Client: My target is a DUF4240 domain-containing protein from Catellatospora, possibly just one domain of it, and my binder is an 80-residue minibinder.

Target: MDVDGFWAVIGGARRRCSGDWTGVPAIVARTLSWLPAQEIADFAQLHDRFEHGAYREDLRAACFLINGGYDSDDLFLCFRNWLLVQGRAVYEAALADPDSLADVPAATAVTATGDDLADCEEFLNVAGRAWDRVTGTEEDGLWYELERRQYQVRRDRVPLPAGRPIKRTDRDRMLAVLPRLGALFYDRAIRRLGTDRTATSST

Starting binder: DRKEWLRDRLISLIQTLRDYVEKIKAARENGDDDEAERARDIFFSLFREALIVLDALSEEDGDDNDFFFDLLEELARQAR

Predicted starting complex, target first:
Amino acid sequence: MDVDGFWAVIGGARRRCSGDWTGVPAIVARTLSWLPAQEIADFAQLHDRFEHGAYREDLRAACFLINGGYDSDDLFLCFRNWLLVQGRAVYEAALADPDSLADVPAATAVTATGDDLADCEEFLNVAGRAWDRVTGTEEDGLWYELERRQYQVRRDRVPLPAGRPIKRTDRDRMLAVLPRLGALFYDRAIRRLGTDRTATSST
Amino acid sequence: DRKEWLRDRLISLIQTLRDYVEKIKAARENGDDDEAERARDIFFSLFREALIVLDALSEEDGDDNDFFFDLLEELARQAR
């Protein structure tokens, strides 16, 4: 499986979900489960590569804005997987300019209340689920195949996002990098940051 | 017309994929594991191309093309 095949699997799943991206992980896992194990492992390597390609400070700032001031390593991992689920065109546009996410309905509709976030934890393990089903292996079977291929999972090897950190309280800098997302979301995001500090200061 | 070209290419790929499903089945019935593996490798190379063409067609016509997606999944199941 190559890059075009990777994105075609995601694109096909998106179409079957008729704009409800939350259904995409299940369809991707199903599609992968029809393929030979070698194709599933190829998908997993491409998945790790594209997930890591979004491991950048500017996209982490976009995650902070869209997700209402939440800012953790785990949320950013799930946000990058949400970005993959939005498809190739959205992914490539966001890598070229993260502020382009202001054009994405799935981003602008985020309320950042309860579980309504731009995050997709389910997509993290679609290849692993398909691998286990196809090979009859237990948990971590896909990990051992990647190790056999001498593939080094990039997420585990890079401790910091690429680029310069953007101080969340620096409104002028945030809006210089992310003017449209900042106009939509900055006041909401910074308000939560202040609330979280107040909430954690008890006793 | 790019949409018509993509649709014609997809239909041609599907016909070829069906031919390779039959080649895989015939090789398996004859116990020719090497021929079955070669035929499967070619099948999945063409299957990846078909997914790419279907994605491009669906972008051009604004249709989800569920019929073609379902057909491709069924062919993959038979080739596996």
């Amino acid at each position: 499986m190559d890059v075009d095949g990777f994105w075609a699997v995601i694109g096909g799943a998106r179409r079957r979900c008729s704009g409800d991206w939350t259904g995409v992980p299940a369809i991707v896992a199903r599609t992968l489960s029809w393929l030979p194990a070698q194709e599933i492992a190829d998908f997993a390597q491409l998945h790790d590569r594209f997930e890591h390609g979004a491991y950048r400070e500017d996209l982490r700032a976009a995650c902070f804005l869209i997700n209402g001031g939440y800012d953790s390593d785990d949320l950013f991992l799930c946000f990058r997987n949400w970005l993959l689920v939005q498809g190739r065109a959205v992914y490539e546009a966001a890598l070229a300019d993260p502020d382009s996410l202001a054009d994405v309905p799935a981003a602008t509709a985020v309320t950042a209340t309860g579980d309504d976030l731009a995050d997709c934890e389910e997509f993290l393990n679609v290849a692993g689920r398909a691998w286990d089903r196809v090979t009859g292996t237990e948990e971590d079977g896909l990990w051992y195949e990647l190790e056999r291929r001498q593939y080094q999972v990039r997420r585990d090897r890079v401790p910091l996002p690429a680029g310069r950190p953007i101080k969340r309280t620096d409104r002028d800098r945030m809006l210089a990098v992310l003017p449209r997302l900042g106009a939509l979301f900055y006041d909401r995001a910074i308000r939560r940051l202040g609330t979280d500090r107040t909430a954690t200061s008890s006793t | 017309d790019r949409k018509e070209w993509l649709r014609d290419r997809l239909i041609s790929l599907i016909q070829t994929l069906r031919d390779y499903v039959e080649k895989i089945k015939a090789a398996r019935e004859n116990g020719d594991d090497d021929e079955a593996e070669r035929a499967r490798d070619i099948f999945f190379s063409l299957f990846r191309e078909a997914l790419i063409v279907l994605d491009a067609l669906s972008e051009e016509d604004g249709d989800d093309n569920d019929f073609f997606f379902d057909l491709l999944e069924e062919l993959a199941r038979q080739a596996r």

How does this design sit on the target?

Consultant: Its position is uncertain, so no contacts can be assigned with confidence. Every structure and binding outcome here is a prediction from modelled complexes, not a measurement. Each variant is compared with the working design, the best so far, which at first is your starting binder.

Client: What does D55E do in the binder's second helix?

Consultant: It gives a predicted loss. Glutamate keeps the negative charge and reaches one carbon further, but neither version has a dependable placement, so contacts can't explain the difference.

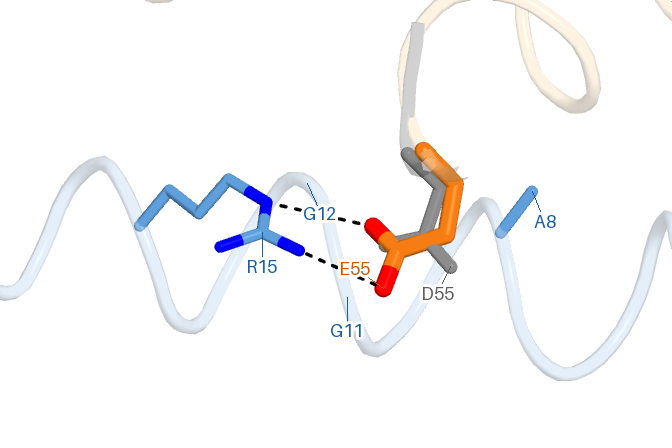
D55E near target A8, G11, G12 and R15, with the old side chain gray, the new one orange and the target's residues blue. Dashes in these pictures mark polar contacts in a single prediction; the text follows the consensus of the predictions, so the two can differ.

Client: What about A76M, in the third helix?

Consultant: A loss is predicted here too. A long, flexible, hydrophobic side chain replaces a methyl group, and the binder still has no clear position from which to read a cause.

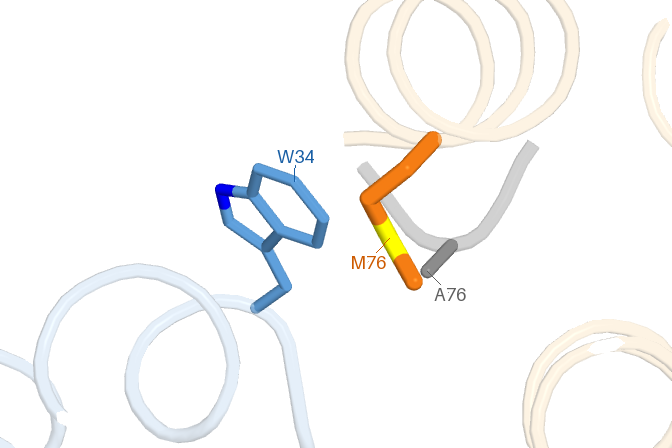
A76M beside target W34.

Client: And L51M, in the second helix?

Consultant: That is a predicted loss. Methionine is about as large as leucine, though unbranched and more flexible. The complex is uncertain with either, so we keep leucine without a structural explanation.

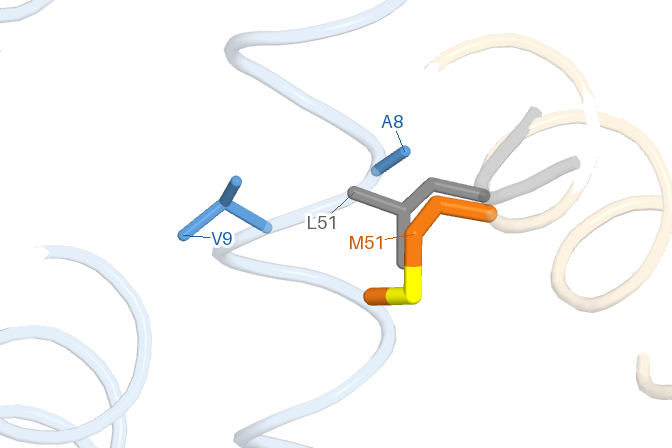
L51M with target A8 and V9.

Client: How does R48H fare, a turn earlier in that helix?

Consultant: The prediction is a loss. Histidine gives up arginine's reach and most of its positive charge, but with neither complex well defined, I can't tie that to a particular contact.

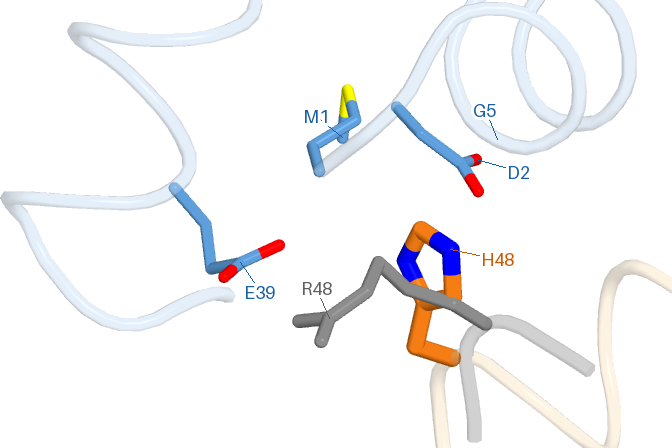
R48H near target M1, D2, G5 and E39.

Client: What happens with D64P, in the loop between the second and third helices?

Consultant: It brings a predicted gain. The binder now takes up a credible position, with its proline resting against target R15. Proline restricts the backbone, so it may hold the loop in a shape that helps the neighbouring helices meet the target. D64P enters the working design.

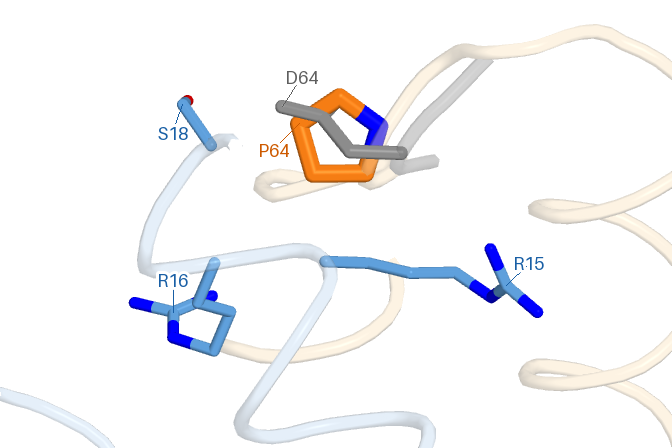
D64P with target R15, R16 and S18.

Client: What does F69Y do in the third helix?

Consultant: Predicted binding is essentially unchanged. The binder's phenylalanine lies against target R16 and W34, whereas tyrosine, with its added hydroxyl, meets target G12 and R16. Binder D55 also loses a backbone hydrogen bond to target R15. The contacts shift without a net benefit, so the working design keeps phenylalanine.

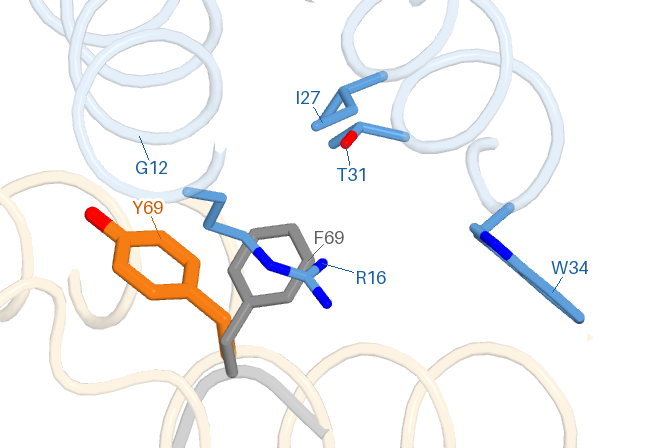
F69Y among target G12, R16, I27, T31 and W34.

Client: And F69R, at the same position?

Consultant: That produces a large predicted loss. Where the binder's ring lay against target R16 and W34, there is now a flexible, positively charged chain, and the placement becomes unreliable. Since phenylalanine and tyrosine are both tolerated, an aromatic surface probably matters here, and arginine may also repel the target's R16.

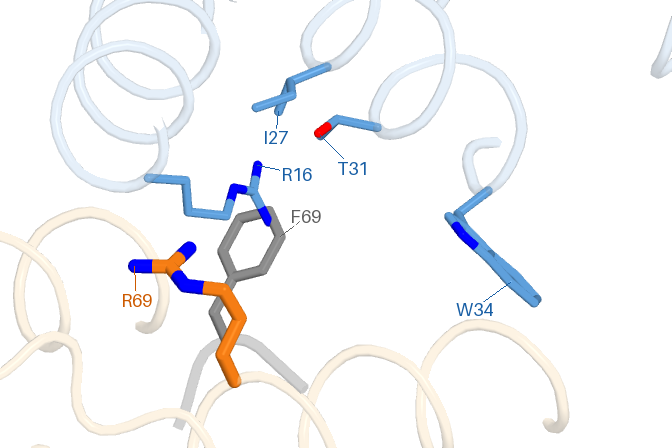
F69R with target R16, I27, T31 and W34.

Client: How does L51Y compare?

Consultant: The predicted loss is large. The binder's leucine only grazes target A8 and V9, yet with tyrosine the complex is no longer well defined. The bulky ring may not fit there. Methionine also fared worse earlier, so leucine's particular shape may count for more than its light contacts suggest.

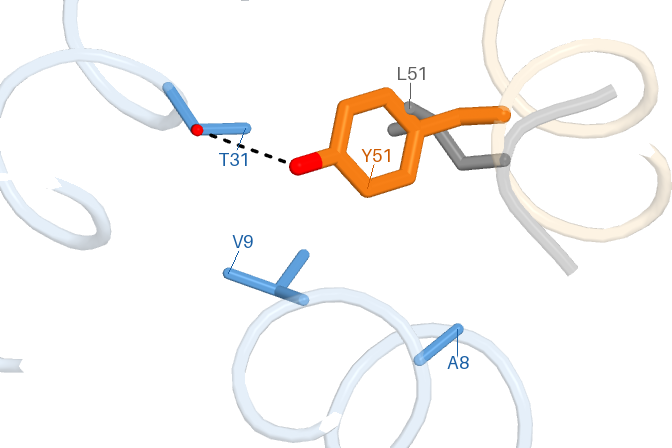
L51Y near target A8, V9 and T31.

Client: What about P64R in the loop?

Consultant: It comes out as a predicted loss. Proline's contact with target R15 gives way to an uncertain placement. Both aspartate and arginine trail proline here despite their opposite charges, which suggests that loop shape matters more than charge.

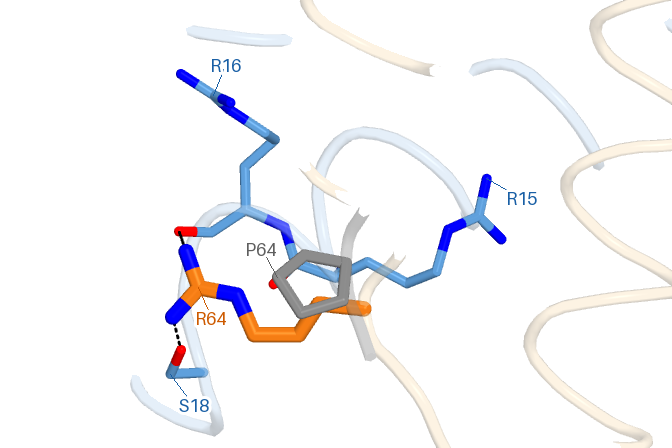
P64R with target R15, R16 and S18.

Client: What does A76S do?

Consultant: It yields a large predicted gain. Alanine only brushes target W34, while serine sits more fully against it. Elsewhere, the salt bridge between binder D70 and target R16 disappears. Serine may add just enough bulk where methionine, tried on the starting binder, added too much, though these contacts don't account for the size of the gain. The working design is now D64P/A76S.

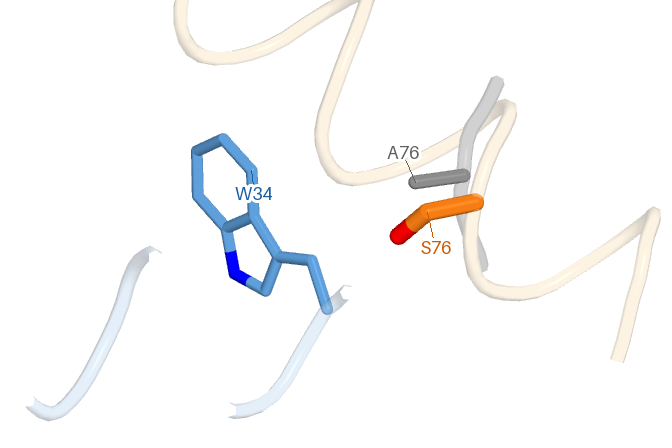
A76S beside target W34.

Client: And E73W, a turn earlier in the third helix?

Consultant: A large loss is predicted. The binder's glutamate forms a salt bridge with target R30, and both hydrogen bonds to target W34 and lies against it. Tryptophan has no acidic group to do that polar work and is much bulkier, which may be why the binder no longer settles into a clear position.

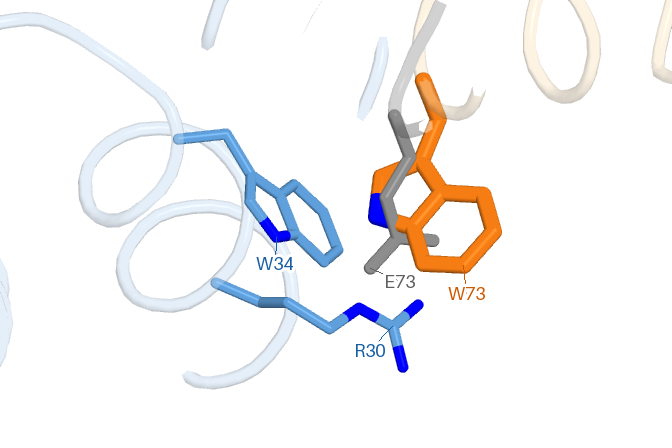
E73W with target R30 and W34.

Client: How does D55L fare?

Consultant: It causes a large predicted loss. Binder D55 nestles against target A8 and G11, hydrogen bonds to the backbone of target G12, and holds target R15 through a salt bridge and a hydrogen bond from its own backbone. With leucine, the placement is uncertain. Leucine is similar in shape but uncharged and nonpolar, so the carboxylate is probably important. The earlier result with glutamate hints that its short reach matters too.

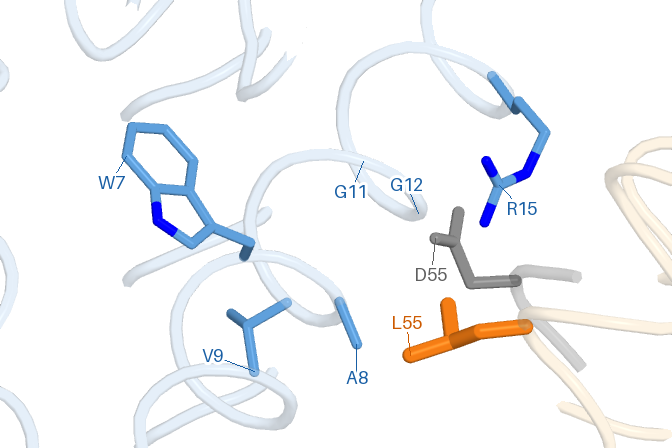
D55L near target W7, A8, G11, G12 and R15.

Client: What about E73D?

Consultant: The result is a large predicted loss. Aspartate keeps the salt bridge to target R30, the hydrogen bond to target W34 and the contact with its ring, so the contacts alone don't explain this. Being one carbon shorter, it may make those interactions with poorer geometry.

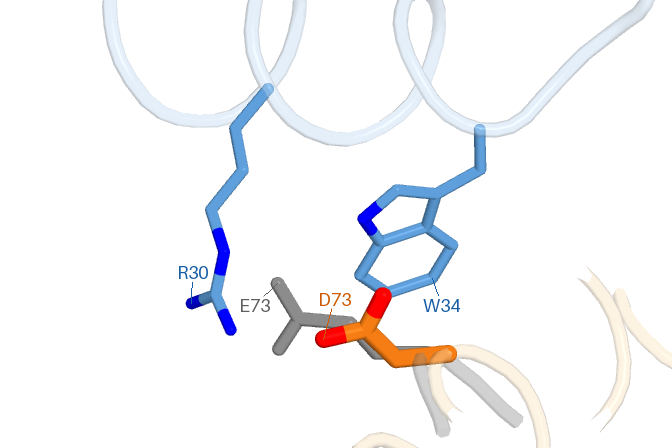
E73D with target R30 and W34.

Client: And E59D, in the second helix?

Consultant: That is a predicted loss. Glutamate lies against target R15, and aspartate keeps that contact while adding a salt bridge, so the contacts would suggest the opposite result. Aspartate is generally less favourable in helices, which might outweigh the new pairing.

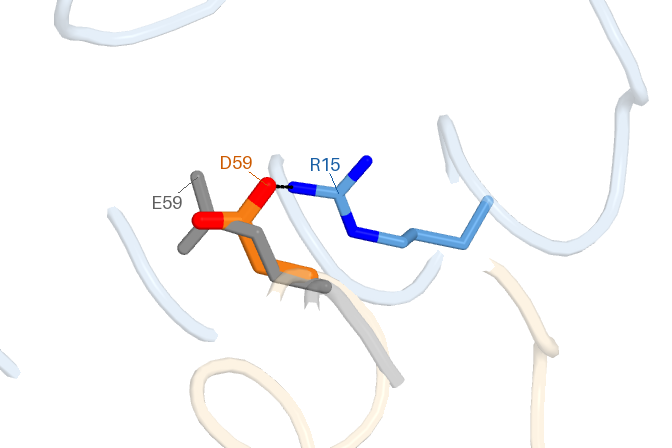
E59D beside target R15.

Client: What happens with E73L?

Consultant: Leucine gives a large predicted loss. It can't replace glutamate's salt bridge to target R30 or hydrogen bond to target W34, and the complex becomes poorly defined. Taken with tryptophan and aspartate, this suggests that the position needs both glutamate's charge and its length.

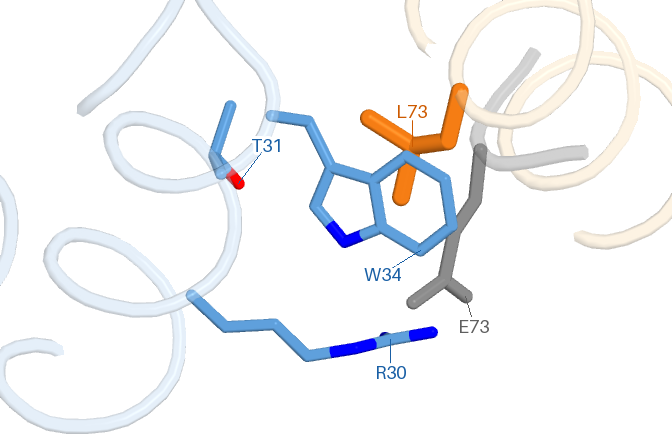
E73L with target R30, T31 and W34.

Client: What does F69Y do now that the binder carries A76S?

Consultant: This time it is a predicted gain. Tyrosine lies against target R16 and W34 just as phenylalanine does, so the contacts don't reveal the source of the benefit. In the earlier background it lost touch with W34, and binder S76 may favour a seating that preserves that contact. A neutral mutation can be worth revisiting after a nearby change. The working design becomes D64P/F69Y/A76S.

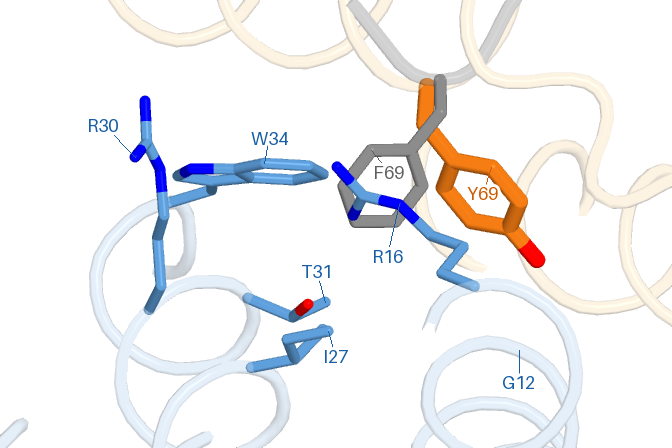
F69Y among target G12, R16, I27, R30, T31 and W34.

Client: And R80K, at the binder's C-terminus?

Consultant: There is no appreciable predicted change. Both side chains hydrogen bond to the backbone of target S33 and L35, and lysine also leans on target W34 and L35. Either long, basic residue seems able to serve, and the extra contact brings no clear benefit, so arginine stays.

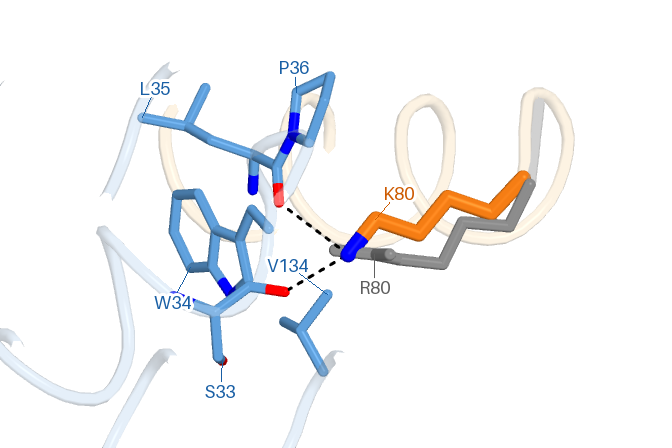
R80K near target S33, W34, L35, P36 and V134.

Client: Which design is best overall?

Consultant: It is D64P/F69Y/A76S, a large predicted gain over the start, with a confidently modelled interface.

Final binder: DRKEWLRDRLISLIQTLRDYVEKIKAARENGDDDEAERARDIFFSLFREALIVLDALSEEDGDPNDFFYDLLEELSRQAR

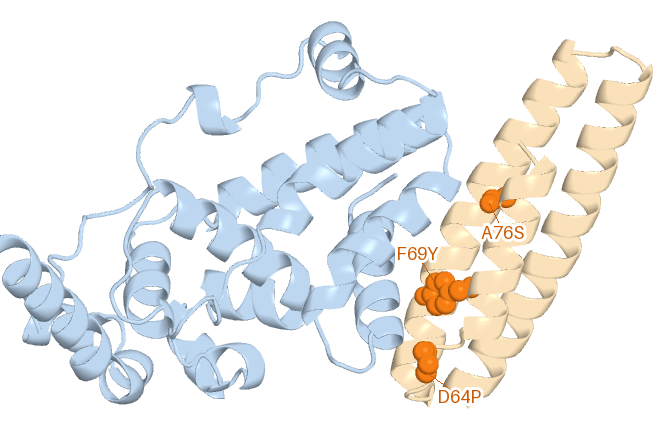
The whole final complex, with the target pale blue, the binder pale orange and the side chains that differ from the start as orange spheres.

Client: So what does this target want from a binder?

Consultant: The predictions favor two helices that cover a mostly helical surface, combining hydrophobic contact with acidic side chains placed against the target's arginines.

On the binder's second helix, F44 meets target P36, F47 meets target W34 and L35, L51 meets target T31, and I52 meets target D4, G5 and A8. Of those hydrophobic positions only 51 is varied here, and leucine is preferred. Binder R48 lies against target M1 and forms a salt bridge with target E39. Binder D55 and E59 both pair with target R15 in the final model, with a short acid favored at 55 and a longer one at 59.

The binder's loop favors proline at 64, which ends up against target R16. On the third helix, binder D66 forms a salt bridge with that same arginine, and three binder residues gather around target W34. Position 69 suits an aromatic ring, preferably tyrosine once serine is at 76. Position 73 needs glutamate, which also pairs with target R30, and position 76 suits a small serine. At binder position 80, arginine or lysine can reach the backbone of target S33 and L35.

The predictions argue against hydrophobic replacements for the binder's acids at 55 and 73, arginine at 64 or 69, histidine at 48, tyrosine at 51, and methionine at 51 or 76. Even swapping aspartate and glutamate brings a predicted loss at 55, 59 and 73, so aim for the favored length as well as the charge.